Mutating a minibinder against a bacterial DUF1330 protein

The target is a DUF1330 domain-containing protein from bacteria.

Target sequence: MELLMSEETKPAYGMVQINMKNPSDFMERYVQHVMPILNAWNIEMIAGSMTPNTKEGSFEGNWAAVLRFPSMEVAEAWYKSADYEPYKSLRINELTDFSSLVFIEGL

Starting minibinder: QIKNFKFWSKFFLEVIELNLQKLKKKKKSKDSSDDEVEEVEEEVIAFLKFSIDFIRKFFSSKQLIEFKKELIKLIIKNGLPHLIIDVLNN

In silico complex, binder last:
Amino acid sequence: MELLMSEETKPAYGMVQINMKNPSDFMERYVQHVMPILNAWNIEMIAGSMTPNTKEGSFEGNWAAVLRFPSMEVAEAWYKSADYEPYKSLRINELTDFSSLVFIEGL
Amino acid sequence: QIKNFKFWSKFFLEVIELNLQKLKKKKKSKDSSDDEVEEVEEEVIAFLKFSIDFIRKFFSSKQLIEFKKELIKLIIKNGLPHLIIDVLNN
Repeated sequence: MELLMSEETKPAYGMVQINMKNPSDFMERYVQHVMPILNAWNIEMIAGSMTPNTKEGSFEGNWAAVLRFPSMEVAEAWYKSADYEPYKSLRINELTDFSSLVFIEGL
Repeated sequence: QIKNFKFWSKFFLEVIELNLQKLKKKKKSKDSSDDEVEEVEEEVIAFLKFSIDFIRKFFSSKQLIEFKKELIKLIIKNGLPHLIIDVLNN
């Protein structure tokens, strides 16, 4: 029993660092559509700021966040999903000057 | 119900404050025409309406009332009290 529980899915986290070209446009064209998708996948934004406080490195964007996924498998499935794909493309190709999204497995 | 009302409301309020500050600067500028100020103000009002509609769609009536209260405080803080009507009418 304990062994099966220790082999259950671990959460995963997504580290988001982006620069929105126009925050209002981002909210209208991306956020309103992506928020219900995140909810349906049980993905939670557990931290986020439009004024991230960079301590070192060169990040000068206007949005940083941490997503929590039920598992790494869910994170990967969401990222490749048909329901997210048009908004992934919109974010990367049109709405941001740069986008970084990195997944890490939780403990 | 979608979780994280506090986060999503904060995100919208931060974007709205940027818009209010842009309008405030435009009204103070001697280089801006009345038409340019009106255009920025129309954009601000449109986003206010969108934000209220978003909160209404995904969160409770109690949360919408809370969001509108914070909007009004933000509008007053930024010296644009005539925009309160747009919050109350939506």

All structures and binding outcomes here are computed predictions, and none comes from an experiment.

1. The binder's F11, on helix 1, rests against target M20, M27, M50 and W63. What does F11D do? Result: The mutation is strongly disfavored by the calculation, so the starting design remains the baseline. D11 touches target S49 and M50 and hydrogen bonds to the M50 backbone. That is probably poor compensation for replacing a large ring with a charge in a hydrophobic patch.

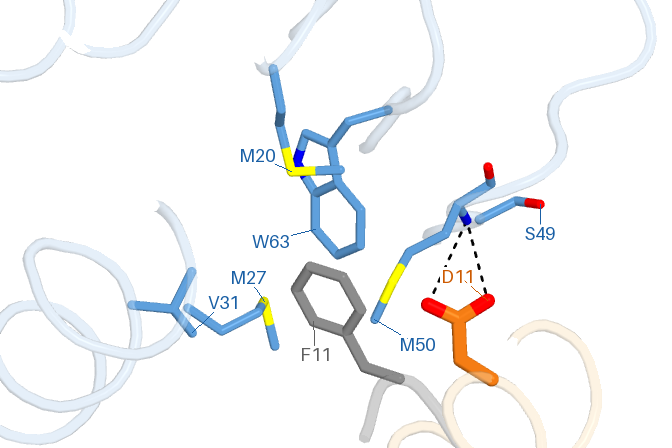
F11D beside target M20, M27, V31, S49, M50 and W63, with the old side chain gray, the new one orange and target residues blue. These views use one predicted model apiece and draw its polar contacts as dashes; the text goes by what most predictions agree on, which may be fewer bonds.

2. Binder I2 touches target M35 and N39, W8 meets target V31 and M35, and F47 covers target S24, M27 and E28. How does I2Y/W8V/F47S fare? Result: The calculation favors it, and it becomes the baseline. Y2 keeps target N39, V8 keeps M35, and S47 only grazes M27. Binder N4 gains contact with target E44 and a hydrogen bond to the I43 backbone, which may offset the lost packing. No single mutation can take the credit.

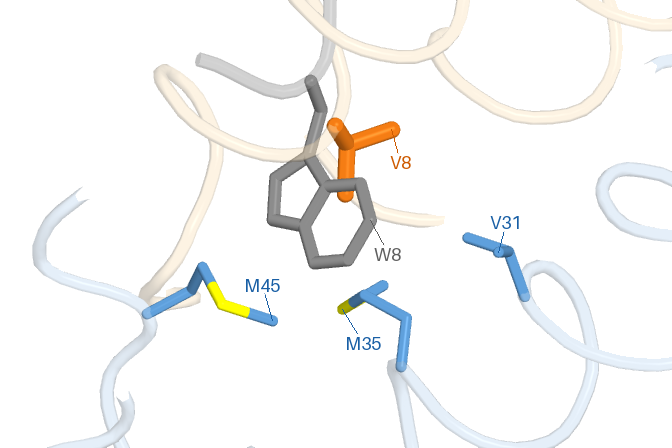
W8V with target V31, M35 and M45.

3. On binder helix 2, F50 lies across target M27, E28 and Q32. What happens when F50Y adds a hydroxyl? Result: It is strongly disfavored. Y50 retains only target E28, suggesting that the polar tip keeps the ring from settling as phenylalanine does.

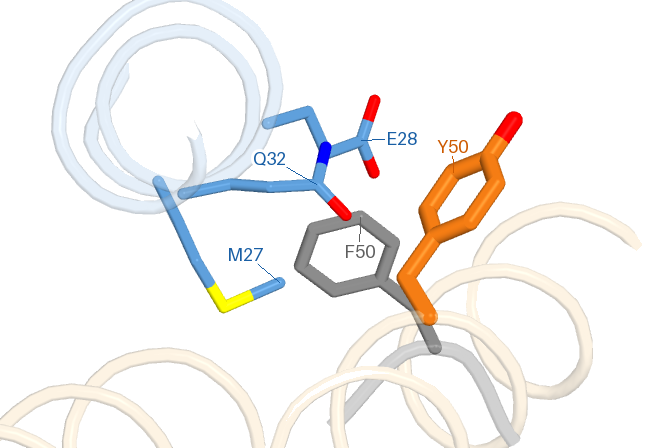
F50Y with target M27, E28 and Q32.

4. The backbone of binder K3 hydrogen bonds to target N39, while binder F58 sits against target M35 and P36. What comes of K3T/F58I? Result: The pair is disfavored by the calculation. T3 and I58 merely brush target N39 and M35, respectively. Either the lost hydrogen bond or the lost ring could be responsible.

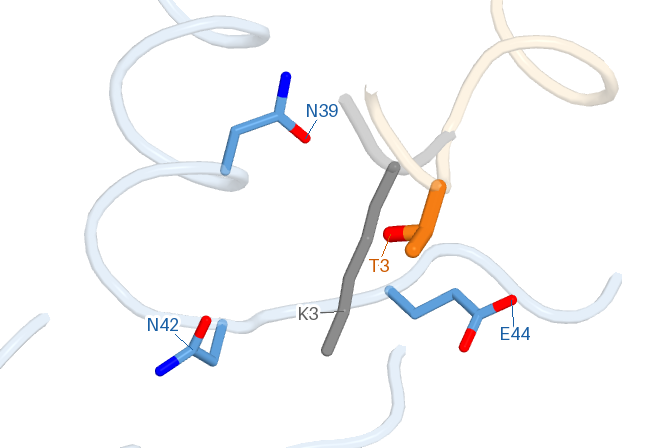
K3T with target N39, N42 and E44.

5. Binder F12, on helix 1, leans on target M27. How does the larger ring of F12W compare? Result: The calculation strongly disfavors it. W12 still meets M27, but binder N4 loses its hold on target I43 and E44, and binder F11 loses target V31. The extra bulk may shift neighboring parts of the interface.

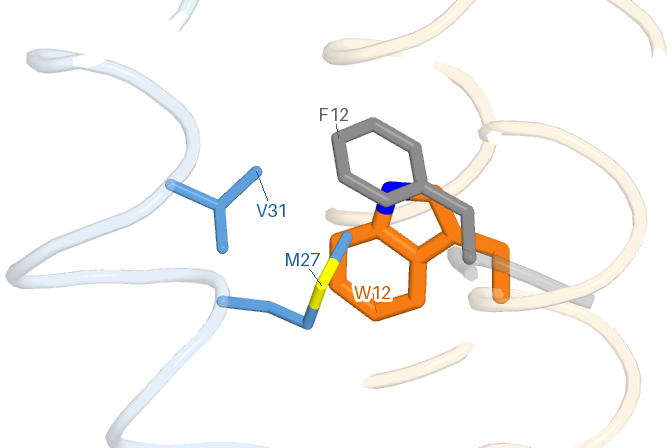
F12W with target M27 and V31.

6. Binder Q1 has no lasting target contact, Y2 touches target N39, and F12 touches target M27. What about Q1L/Y2I/F12W? Result: This combination is strongly disfavored. L1 skims target N39, I2 has no stable partner, and W12 stays on M27. Binder N4 loses the same contacts as in round 5, making the shared tryptophan the likeliest cause.

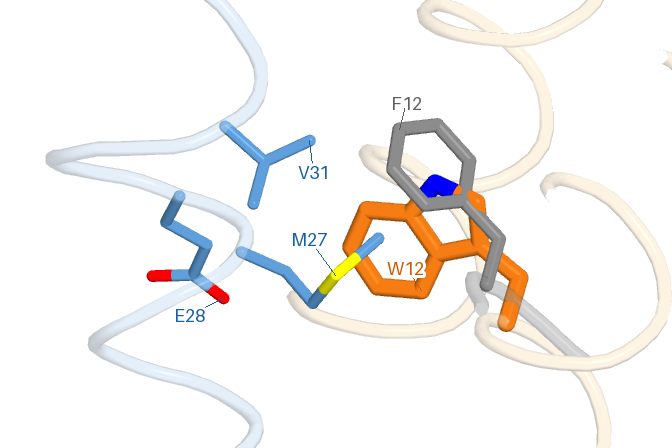
F12W with target M27, E28 and V31.

7. In the loop after binder helix 2, F59 contacts target M35. What is the effect of F59R? Result: Arginine is disfavored here. It finds no consistent partner, and binder F54 also loses target M35. A flexible, charged side chain is probably a poorer match for methionine than a nonpolar ring.

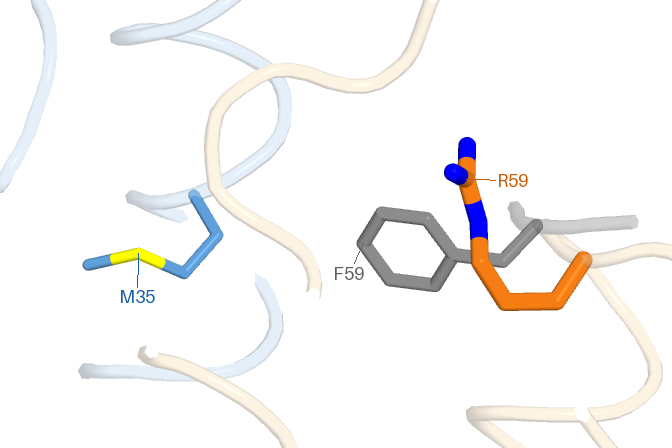
F59R with target M35.

8. Binder E14, on helix 1, touches target M50 and hydrogen bonds to its backbone. How does E14H do? Result: The calculation disfavors the swap. H14 stays against M50 without the hydrogen bond, perhaps because its ring cannot place an acceptor where glutamate does.

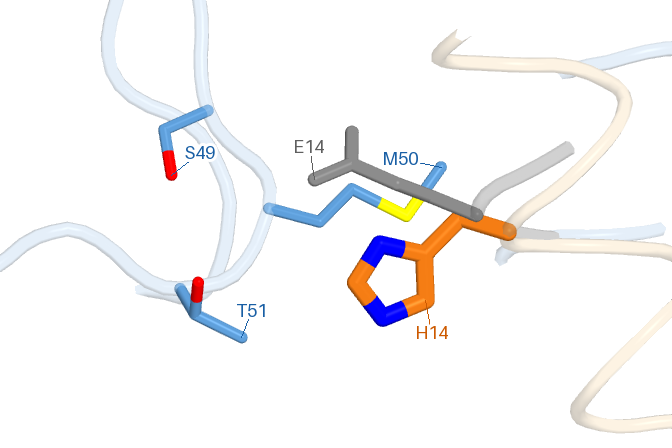
E14H with target S49, M50 and T51.

9. Binder S47, on helix 2, makes only glancing contact with target M27. What does S47F, a return to the starting residue, do? Result: It is favored by the calculation and joins the baseline. F47 spreads over target S24, M27 and E28, plausibly covering surface that serine is too small to reach. Round 2 therefore seems to have advanced despite F47S.

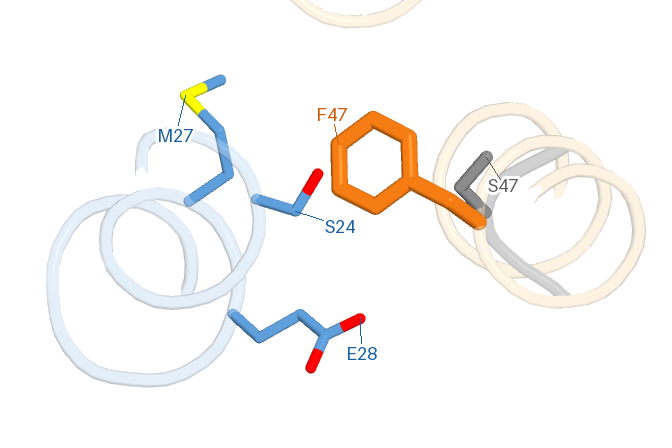
S47F with target S24, M27 and E28.

10. Binder Q1 lacks a regular partner, while E14 now touches target S49 and M50 and bonds to the M50 backbone. How does Q1M/E14L fare? Result: The calculation strongly disfavors the pair. M1 reaches target P36 and N39, but binder Y2 loses target M35 and N39. L14 touches target M50 with a side chain unable to hydrogen bond. Both the altered loop and the missing bond may contribute.

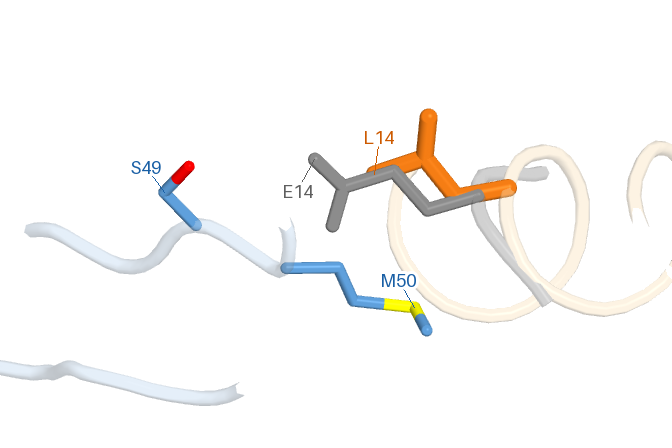
E14L with target S49 and M50.

11. Binder L18 rests on target P23, and binder F50 on target M27, E28 and Q32. What follows from L18A/F50R? Result: This variant is disfavored. A18 falls out of contact, while R50 trades the ring's packing for a salt bridge with target E28. The charge pair apparently does not make up for the nonpolar contact lost across the two sites.

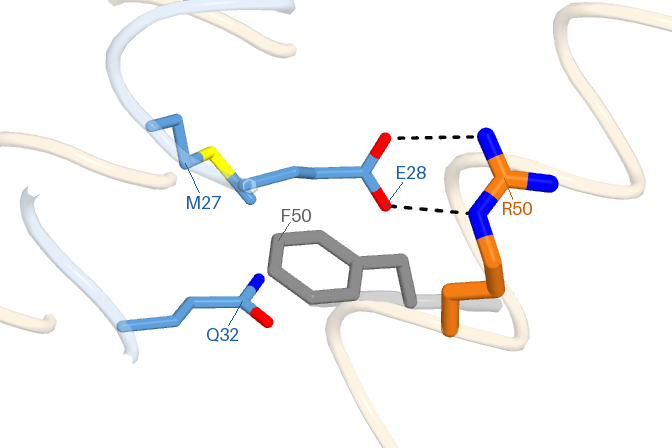
F50R with target M27, E28 and Q32.

12. Binder Y2 touches target M35 and N39, K3 hydrogen bonds to target N42, and F58 meets target P36. Where does Y2V/K3L/F58A land? Result: It is strongly disfavored by the calculation. The V2 backbone bonds to target N39 and L3 finds M35, but A58 makes no lasting contact. Binder N4 loses its bonds to the target I43 and M45 backbone, so a disturbed loop may add to the cost of removing the ring.

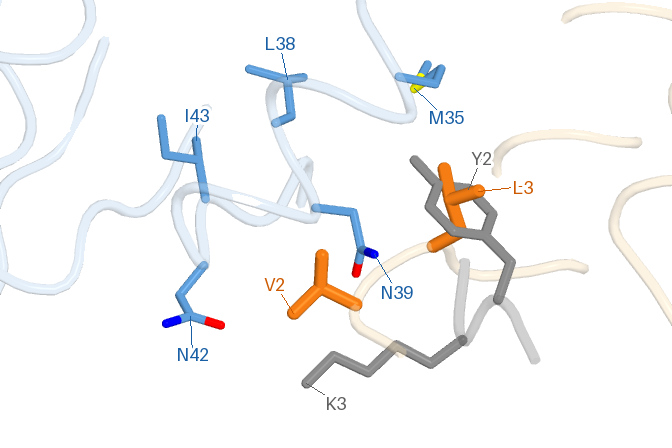
Y2V/K3L with target M35, L38, N39, N42 and I43, the old binder overlaid on the new pose.

13. Binder E14 engages target S49 and M50, while binder L18 and F58 touch target P23 and P36, respectively. What does E14Q/L18F/F58Q bring? Result: The calculation strongly disfavors the trio. Q14 keeps the bond to the target M50 backbone, F18 touches P23 and M50, and Q58 moves to M35. Binder Y2 loses its packing and N4 its bond to target I43, but the contacts do not single out a culprit.

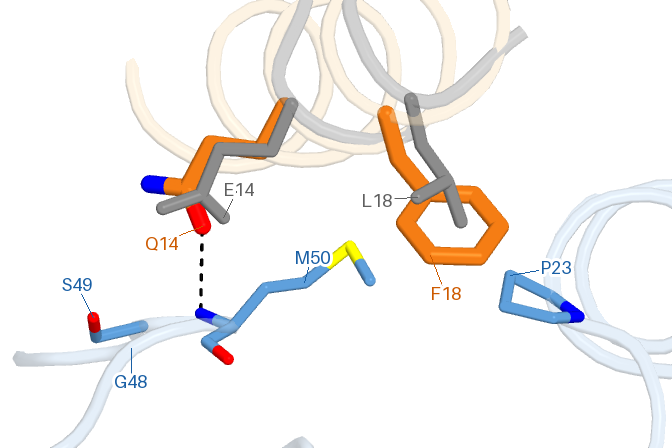
E14Q/L18F with target P23, G48, S49 and M50.

14. With binder E14 still against target S49 and bonded to the M50 backbone, what does E14V do alone? Result: Valine is strongly disfavored. It touches target M50 without a hydrogen bond, and binder N4 loses its bonds to target I43 and M45. Glutamate may help align the binder along this target strand.

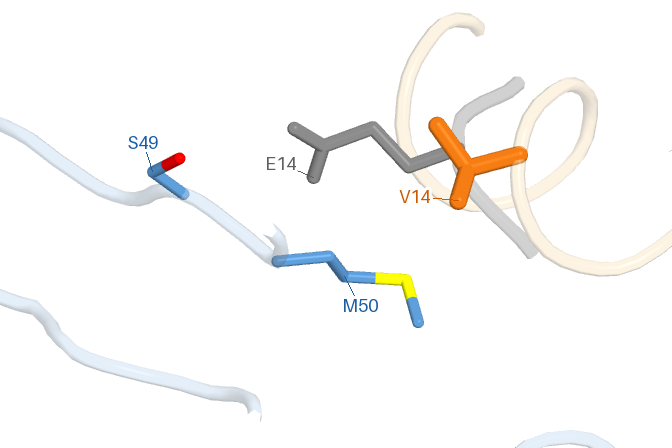
E14V with target S49 and M50.

15. Binder F11 nestles among target M20, F26, M27, V31, M50 and W63, with F12 on target M27 and E14 on target S49 and M50. How does F11V/F12Q/E14Q compare? Result: The set is disfavored by the calculation. V11 keeps only target M50 and W63, while Q12 and Q14 scarcely reach M27 and M50. Thinner packing along helix 1 is a likely reason, though the mutations cannot be separated.

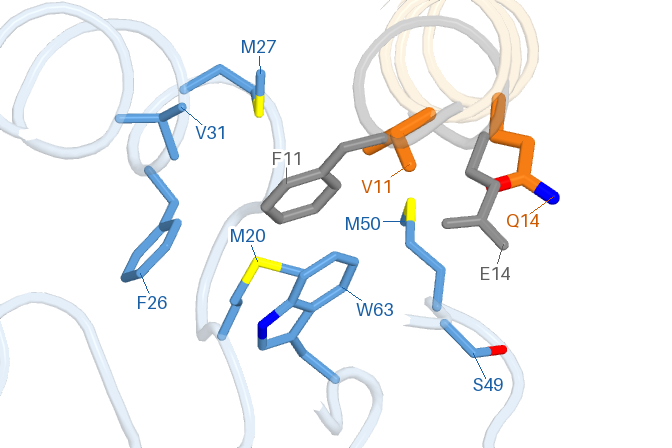
F11V/E14Q with target M20, F26, M27, V31, S49, M50 and W63.

16. Binder K10, on helix 1, hydrogen bonds to the backbone of target G48. What happens with K10L? Result: The calculation strongly disfavors it. L10 has no stable target contact, and nearby binder F7 loses target A47 and G48. Lysine's long reach and amino group probably tether the helix to the strand in a way leucine cannot.

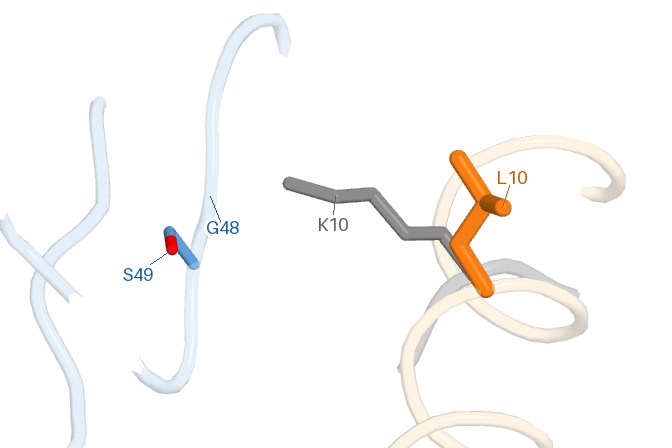
K10L with target G48 and S49.

17. In the binder's opening loop, Y2 touches target M35 and N39. What does Y2I do by itself? Result: The calculation is essentially indifferent, and the baseline keeps tyrosine. I2 makes no persistent contact, which suggests that this side chain's packing contributes little in the current design.

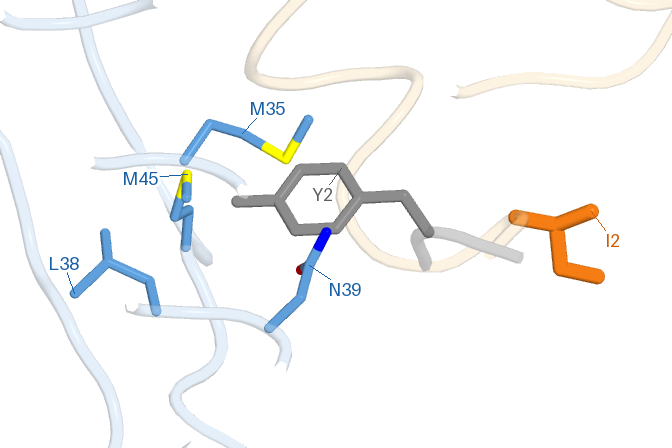
Y2I with target M35, L38, N39 and M45.

18. Binder F54 lies on target Q32 and M35, F58 touches target P36, and L71 on binder helix 3 has no regular target contact. How does F54L/F58N/L71M turn out? Result: It is disfavored. L54 keeps the same partners, N58 touches target M35 instead of P36, and M71 stays unengaged. Suspicion falls on the lost ring at position 58, although that change is not isolated.

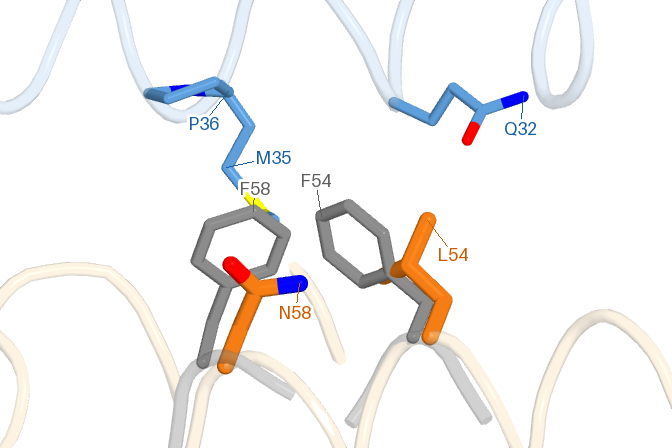
F54L/F58N with target Q32, M35 and P36.

19. Binder V8 hardly reaches target M35, and binder F54 contacts target Q32 and M35. What comes of V8W/F54V? Result: The pair is favored by the calculation and becomes the baseline. W8 contacts target V31, M35, L38 and M45, V54 keeps Q32 and M35, and binder F12 gains target V31 and M35. Tryptophan plausibly fills the hydrophobic space between the target's helix and strand, perhaps with valine making room, but neither is tested alone.

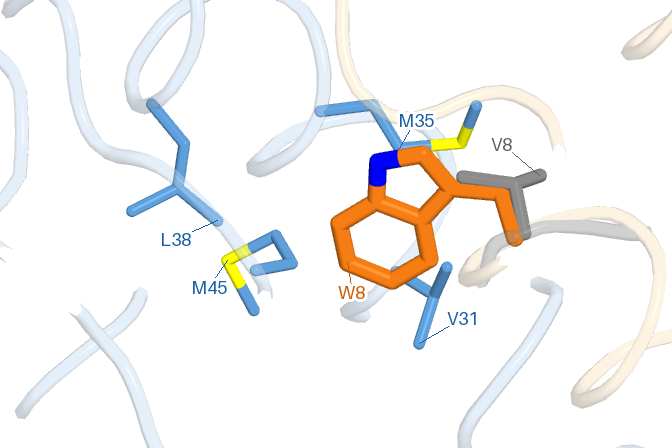
V8W with target V31, M35, L38 and M45.

The best design overall is the one from round 19: QYKNFKFWSKFFLEVIELNLQKLKKKKKSKDSSDDEVEEVEEEVIAFLKFSIDVIRKFFSSKQLIEFKKELIKLIIKNGLPHLIIDVLNN

Because binder positions 8 and 47 return to their original residues, it differs from the start only by I2Y/F54V. The calculation strongly favors it over the starting design, and its interface is predicted with confidence.

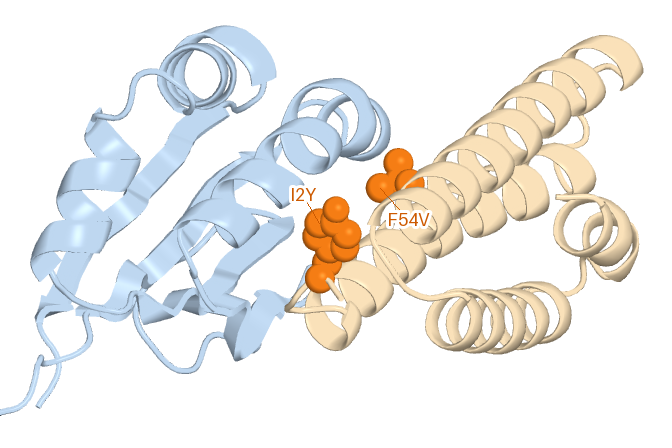
The whole final complex, with the target pale blue, the binder pale orange and side chains that differ from the start shown as orange spheres.

What does this target want from a binder? The predictions favor an aromatic face on helix 1. Binder F11 occupies the hydrophobic patch around target M20, M27, M50 and W63, W8 reaches from target V31 to M45, and F12 lies on target M27, V31 and M35. Binder F7, never mutated, covers the neighboring target strands.

On binder helix 2, the predictions favor phenylalanine at 47 and 50, against the target helix from S24 to Q32. Binder F58 and the loop residue F59 extend that cover to target M35 and P36, though the evidence for F58 comes only from combined mutations. Binder position 54 accepts valine alongside W8, and position 2 takes tyrosine or isoleucine about equally well.

Beside this nonpolar core, the favored designs hydrogen bond to the target's backbone: binder K10 to target G48, binder E14 to target M50, and binder N4 to target I43 and M45. Single mutations support keeping the lysine and glutamate, while the case for N4 rests on its modelled contacts alone.

For predicted binding, the changes to avoid in the binder are aspartate at 11, arginine at 59, nonpolar replacements at 10 or 14, and histidine at 14. Even the conservative-looking F12W and F50Y are strongly disfavored, so each ring's size and polarity appear to matter as well as its aromatic character.